# A helical minibinder against RsfS

A tryptophan at the end of a helix stands out in this site on RsfS, the ribosomal silencing factor from Slackia. The site also took in a stretch of sheet and a hydrophobic loop. All structures and changes in binding described here came from computation, not measurement.

Target sequence: MAQDKGLTSLEKVMIAANAADDKKATDIVIQDVRDLIGVTDYFVIITAQNNRQISAVINAIEDDEIKLAGVKPLHVEGAREGFWSLMDFGDFVVHVFQPEGRDYYRLDEVWNDAPTVPFEPKPNPNAQ

Starting binder, 63 residues: SEEYEIKFQLLKALKIIIKYLIDNGGTIKQVKEAVHEYVKENTGKKVKVDLEEPKKVLKRLRQ

This is the structural model for those sequences.
Amino acid sequence: MAQDKGLTSLEKVMIAANAADDKKATDIVIQDVRDLIGVTDYFVIITAQNNRQISAVINAIEDDEIKLAGVKPLHVEGAREGFWSLMDFGDFVVHVFQPEGRDYYRLDEVWNDAPTVPFEPKPNPNAQ
Amino acid sequence: SEEYEIKFQLLKALKIIIKYLIDNGGTIKQVKEAVHEYVKENTGKKVKVDLEEPKKVLKRLRQ
């Protein structure tokens, strides 16, 4: 059983964003939804190109949250369908979309009244 | 705990509602209104995960 290390919700959010970025996910957006949704504090919205990358992202988030924060997701939903996966950690929720799902459902636009939390993805300069 | 399960049922319902509304031609403004109303009416309650609530909301928005 994982032992919660007492990290803040935002620290755990950054663990998830960094894990996704390490797996080359894109368009990572963090929204502070505390004032809009009474059931969680943050959304982390991520684009992964295909089912293989979705699995890699989900596994990396689970592994890094356990290792660094001592927490596991309470629920994982939709990972087999691929277009829109959801990982519920209680105080934050991770949404992993394939590009088609990201463009179709526009989840970040549904909650665009929420403040965004800055996230700096690792530099990935082209050789140019 | 039961409180965490109630919260997760609401999150699942939101995913279903958003999918339903967009699939049925809802604009982003309509989706935002419907989602915010659904959250307001269902926070802290045992939520049934079905489409009857979203259908009612979409009907009201189209009136």

That tryptophan, target W111, lay against the binder's second helix. The binder's first helix ran past target V39 in the loop, crossed the strands bearing H75, E77, W84 and D88, and reached target Y104 and Y105. Each variant was built on and compared with the best design so far, called the reference.

## The sheet and the surface around W111

With F8W in the first helix and V35Y in the second, the modelled interface improved. The larger ring of W8 kept the phenylalanine's contacts with target H75 and D88 and extended to E77 and L86. Y35 still lay against target W111, but also reached I37 and hydrogen-bonded to its backbone. Either mutation could have helped by covering more surface, and both entered the reference.

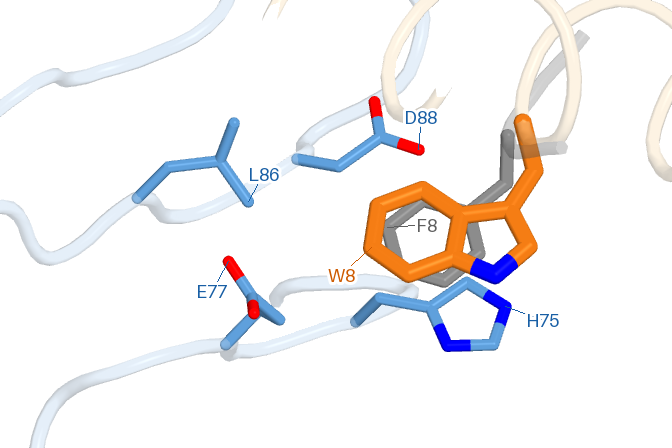
F8W beside target H75, E77, L86 and D88, with the old side chain in gray, the new one in orange and target residues in blue. Here and below, any dashes link polar atoms that lie close in one sampled model; the text goes by what most predictions agree on, which may be fewer bonds.

The combination of W8Y and Y35A left predicted binding about the same. Y8 hydrogen-bonded to target E77 but gave up L86 and D88, while A35 kept target W111 and lost I37. Nearby, binder K32 gained a hydrogen bond to target N112, and binder H36 met target L36. Gains and losses may have cancelled, and the reference was kept.

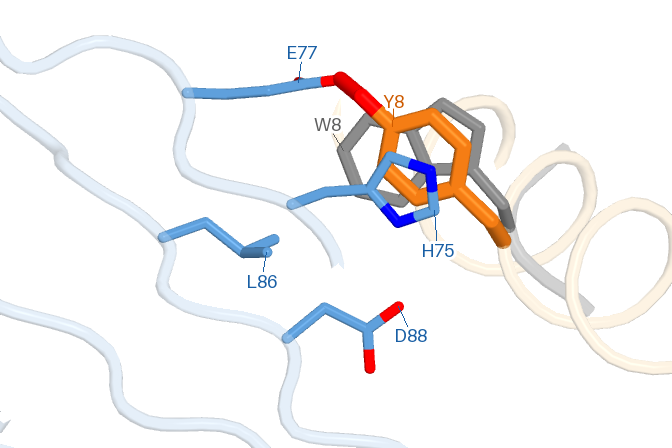
W8Y with target H75, E77, L86 and D88.

K15I, midway along the first helix, made little difference to the modelled interface. The lysine had formed a salt bridge with target E77 and a hydrogen bond to the backbone of W84. Isoleucine could make neither, but rested on target W84 and L86, so nonpolar packing perhaps compensated. K15 stayed.

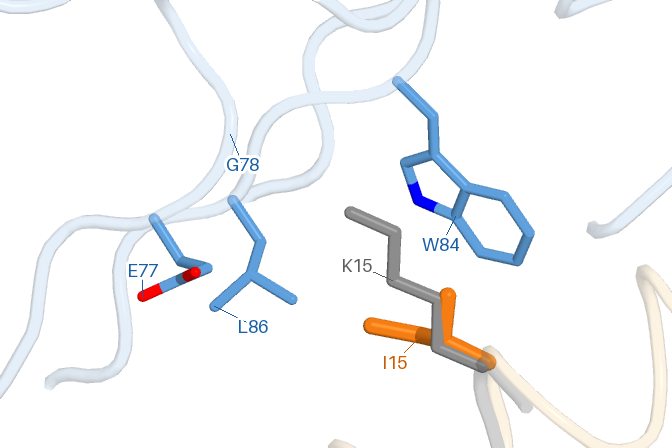
K15I with target E77, G78, W84 and L86.

Pairing I17L with Y35A was predicted to boost binding greatly. Position 17, in the first helix, had no lasting target contact with either side chain. Alanine again gave up target I37 and kept W111, while binder K32 and H36 again reached target N112 and L36. A small residue may have let the second helix seat better, a benefit that W8Y could have masked earlier, or L17 may have helped the binder's own fold. The effects were not separated, and both mutations were carried forward.

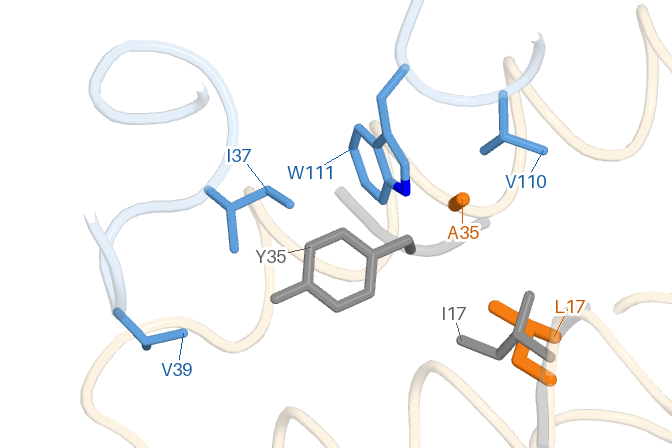
Y35A and I17L with target I37, V39, V110 and W111.

Predicted binding was sharply reduced by I18W. In the first helix, the isoleucine had rested on target W84 alone. Tryptophan added target L107, V110 and W111 and a hydrogen bond to the backbone of Y105. However, binder L14, I28 and H36 lost their respective contacts with target W111, E109 and L36, suggesting that the bulky ring displaced parts of both helices. I18 was retained.

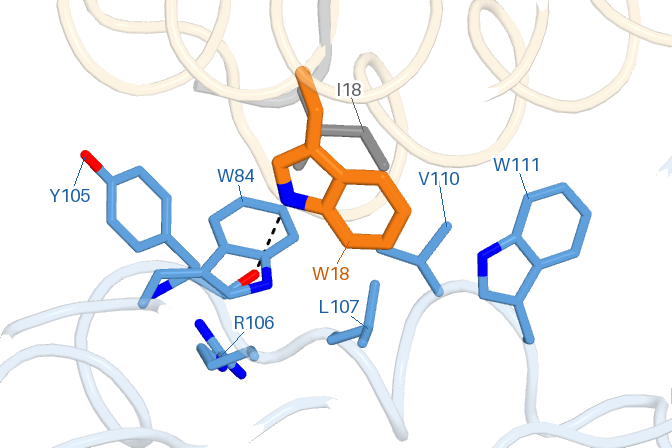
I18W with target W84, Y105, L107, V110 and W111.

The second-helix mutations K32T and A35F were predicted to destabilize the complex severely. In the reference, K32 had touched target V110, hydrogen-bonded to N112 and formed a salt bridge with D113, while A35 had sat against target W111. The variant could not be placed reliably on the target, so there were no new contacts to explain the result. Neither mutation was kept.

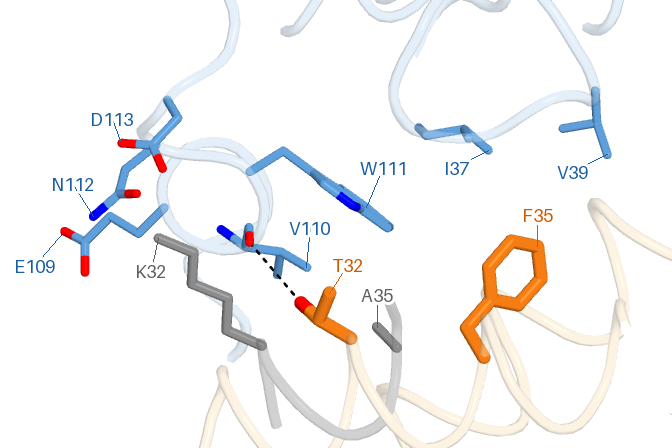
K32T and A35F with target I37, V110, W111, N112 and D113.

## The first helix and its neighbours

E5D left predicted binding essentially unchanged. Near the binder's N-terminus, the glutamate had only grazed target H75, and the shorter aspartate made no persistent contact. Farther along, binder K19 gained a hydrogen bond to target Y105. Shortening a peripheral side chain while keeping its charge apparently mattered little, and the reference stood.

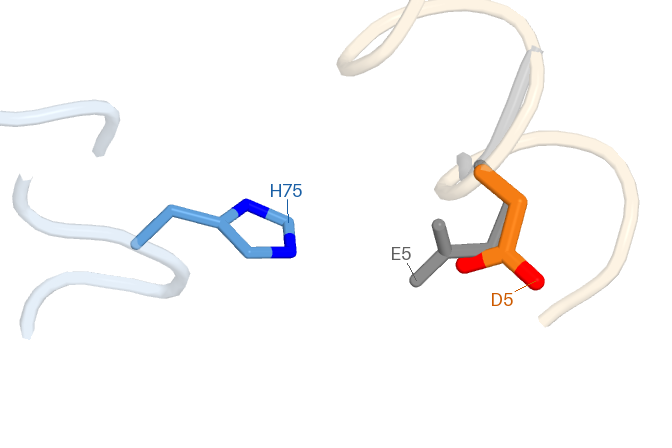
E5D with target H75.

The modelled interface deteriorated markedly with the binder mutations L11V and V39W. L11 had lain against target V39, whereas the shorter valine only brushed target L86. On the second helix, W39 kept its predecessor's contact with target I37 and added target V39 and W111. Lost packing at position 11, crowding at position 39, or both could have been responsible. The pair was dropped.

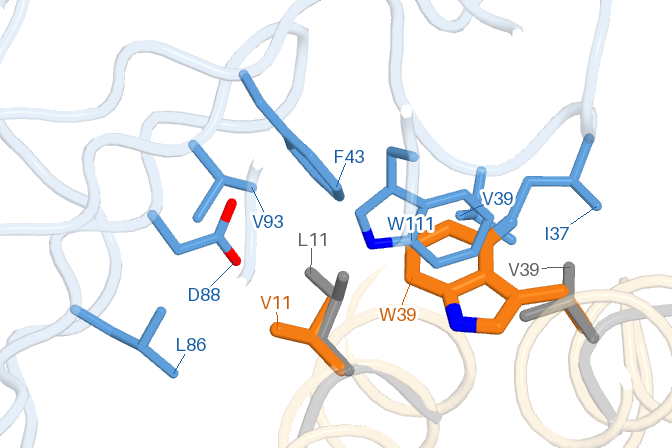
Binder V39W and L11V with target I37, V39, L86 and W111.

Y4D, at the start of the first helix, was predicted to stabilize the complex. Tyrosine had touched target L74 and H75 and hydrogen-bonded to the histidine. Aspartate kept only L74, but binder E5 took up a hydrogen bond to H75, and binder K15 gained contact with target L86. Removing the ring may have let the helix settle on the sheet, and an acidic residue also generally suits a helix's N-terminal end. This variant became the reference.

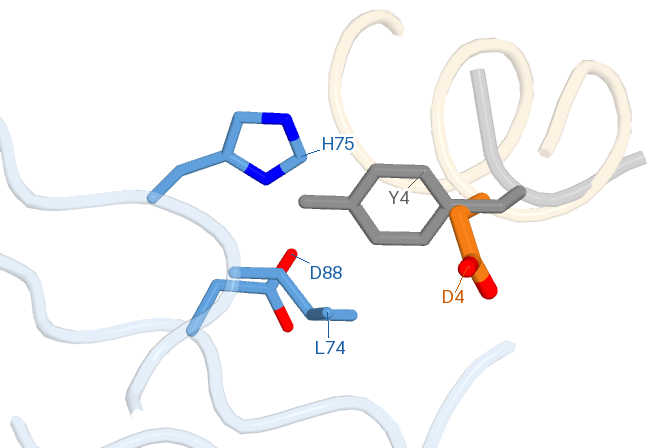
Y4D with target L74, H75 and D88.

A variant carrying L14I and I22M was predicted to bind about as well as the reference. The contact between position 14 and target W111 became marginal. M22 preserved the packing against target Y104 and Y105, and the backbones of binder residues 22 and 23 gained hydrogen bonds to Y104. These changes may have offset each other, and neither mutation was adopted.

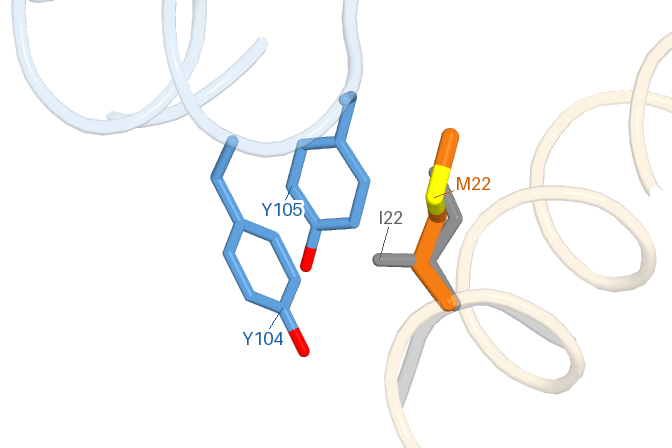
I22M with target Y104 and Y105.

## The hydrophobic loop and its surroundings

L10A was predicted to diminish binding substantially. Leucine and alanine alike only skimmed target V39, so direct contact did not explain the size of the effect. The neighbouring binder L11 did lose its hold on target V39, which suggested that L10 helped position the first helix against the loop. The leucine stayed.

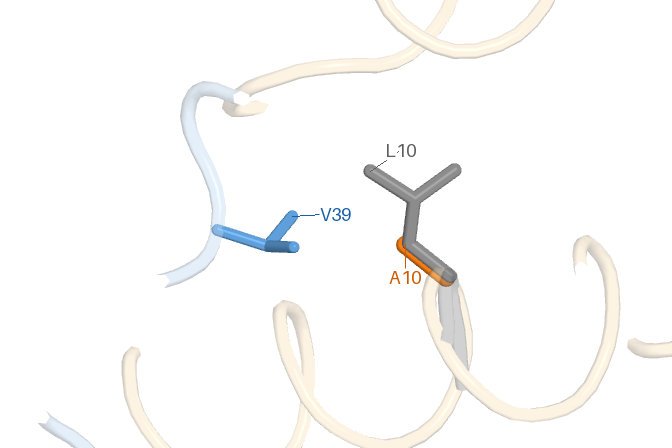
L10A with target V39.

With K7R and E33K, predicted binding held roughly steady. R7 kept the lysine's contact with target V39, reached G90 and formed a salt bridge with D88, while binder L11 shifted from target V39 to F43. Position 33, in the second helix, had no stable target contact with either charge. The added salt bridge came with no net gain, and the reference remained.

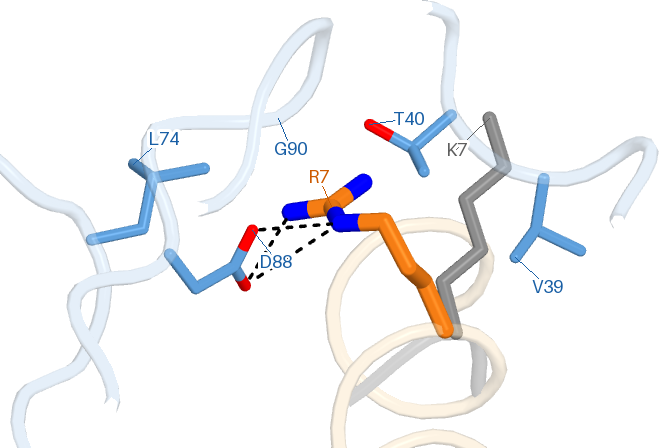
K7R with target V39, D88 and G90.

L11I together with K32T also had little effect on predicted binding. Isoleucine met target V39 and V93 just as leucine had. T32 kept target V110 but lacked the lysine's polar links to N112 and D113, and binder H36 moved its hydrogen bond from the target V110 backbone to D113. K32 thus appeared replaceable, making A35F the likelier cause of the earlier loss with K32T. Neither mutation was carried forward.

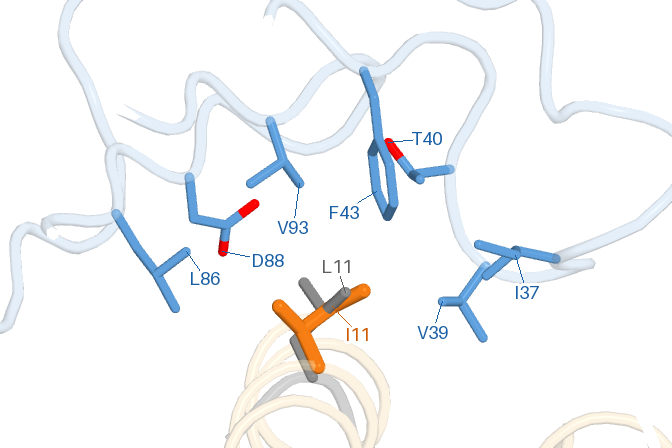
L11I with target V39, F43, L86 and V93.

The variant with L10I and A35V was predicted to bind far worse. I10 made firmer contact with target V39, and V35 still met target W111. Yet binder L14 lost W111, binder H36 lost its hydrogen bond to the target V110 backbone, and binder T43 left target G38. Both new residues branch close to the backbone, which could have disturbed the helices or their seating. The reference was unchanged.

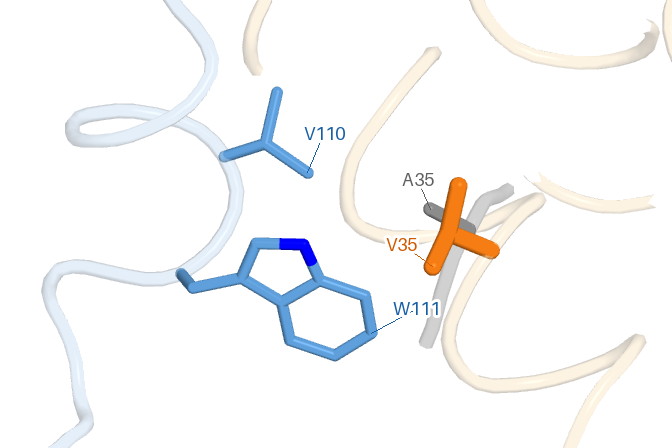
A35V with target V110 and W111.

K7L caused the modelled interface to deteriorate steeply. Leucine kept target V39 and added T40 and G90, but along the same helix binder E5, L11 and K15 lost their respective links to target H75, V39 and L86. Since arginine had been tolerated, a long, positively charged side chain may suit this position near the acidic target D88. K7 was kept.

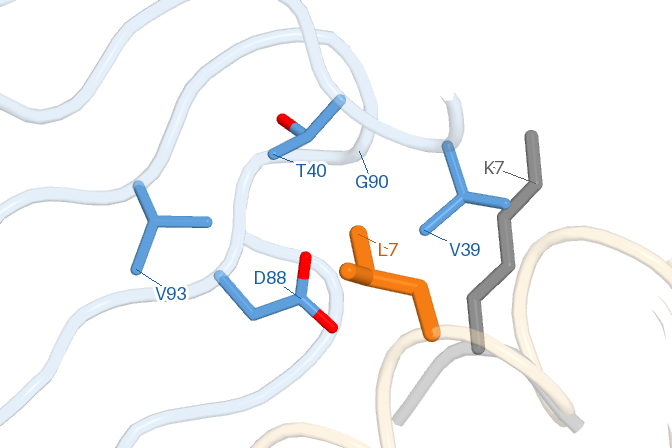
K7L with target V39, T40, D88 and G90.

Together, the binder mutations L14Y and V39E greatly reduced predicted binding. Y14 kept target W111 and added target V39, which binder L11 lost. E39 stayed on target I37 and hydrogen-bonded to the G38 backbone, but left W111. Binder K32 also lost its salt bridge to target D113. Crowding by the ring or a charge in a hydrophobic patch could explain the result, and both mutations were set aside.

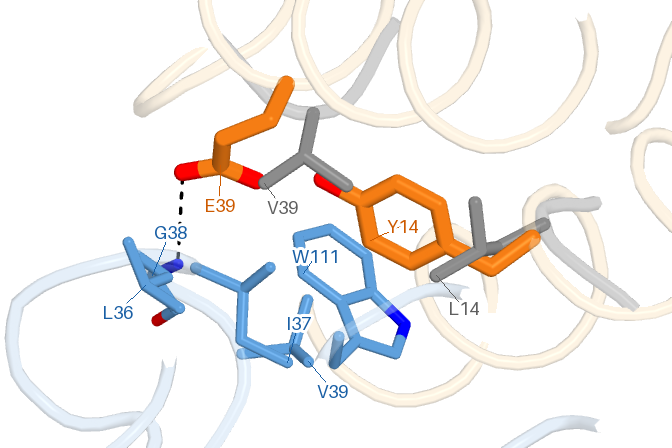
Binder V39E and L14Y with target I37, G38, V39 and W111.

W8Q combined with L14F was predicted to destabilize the complex strongly. In the reference, W8 had covered target H75, E77, L86 and D88, and L14 had met target W111. No dependable arrangement emerged for the variant, so the loss of the broad ring could not be distinguished from the added bulk at position 14. The reference was retained.

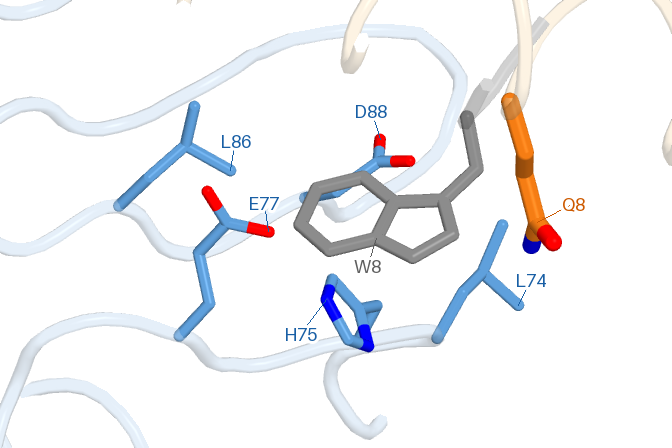
W8Q with target H75, E77, L86 and D88.

## The interface as a whole

The best design carried Y4D, F8W, I17L and V35A relative to the start, and was predicted to bind far better, with a confidently modelled interface.

Its sequence: SEEDEIKWQLLKALKILIKYLIDNGGTIKQVKEAAHEYVKENTGKKVKVDLEEPKKVLKRLRQ

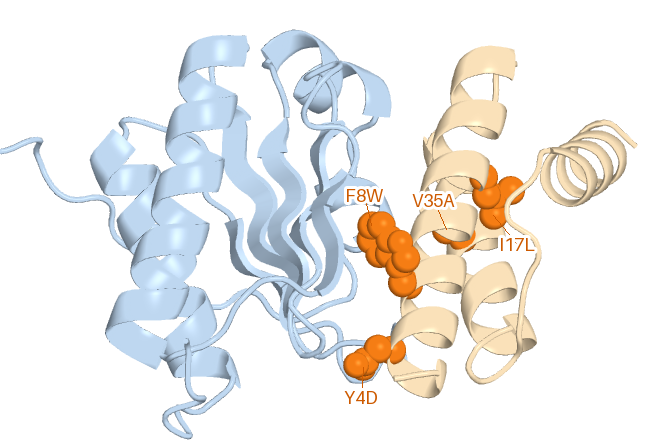
The whole final complex, with the target in pale blue, the binder in pale orange and side chains that differ from the start as orange spheres.

Along the binder's first helix, the predictions favored tryptophan at position 8 over the sheet, aspartate rather than tyrosine at 4, and lysine or arginine at 7. Medium-sized aliphatic residues carried the middle of the interface: leucine at 10, leucine or isoleucine at 11 and 14, and isoleucine at 18, facing target V39, W111 and W84. Position 15 accepted lysine or isoleucine, and position 22 isoleucine or methionine. On the second helix, the favored arrangement placed alanine at 35 and valine at 39 against target W111, with the alanine's benefit seen only alongside binder L17.

The predictions argued against alanine at 10, leucine at 7 and tryptophan at 18. Less certainly, because they came in pairs, they disfavored aromatic residues at 14, valine or phenylalanine at 35, and tryptophan or glutamate at 39. Overall, they favored side chains that let both helices stay seated, since extra contacts at one position often came at the expense of contacts elsewhere.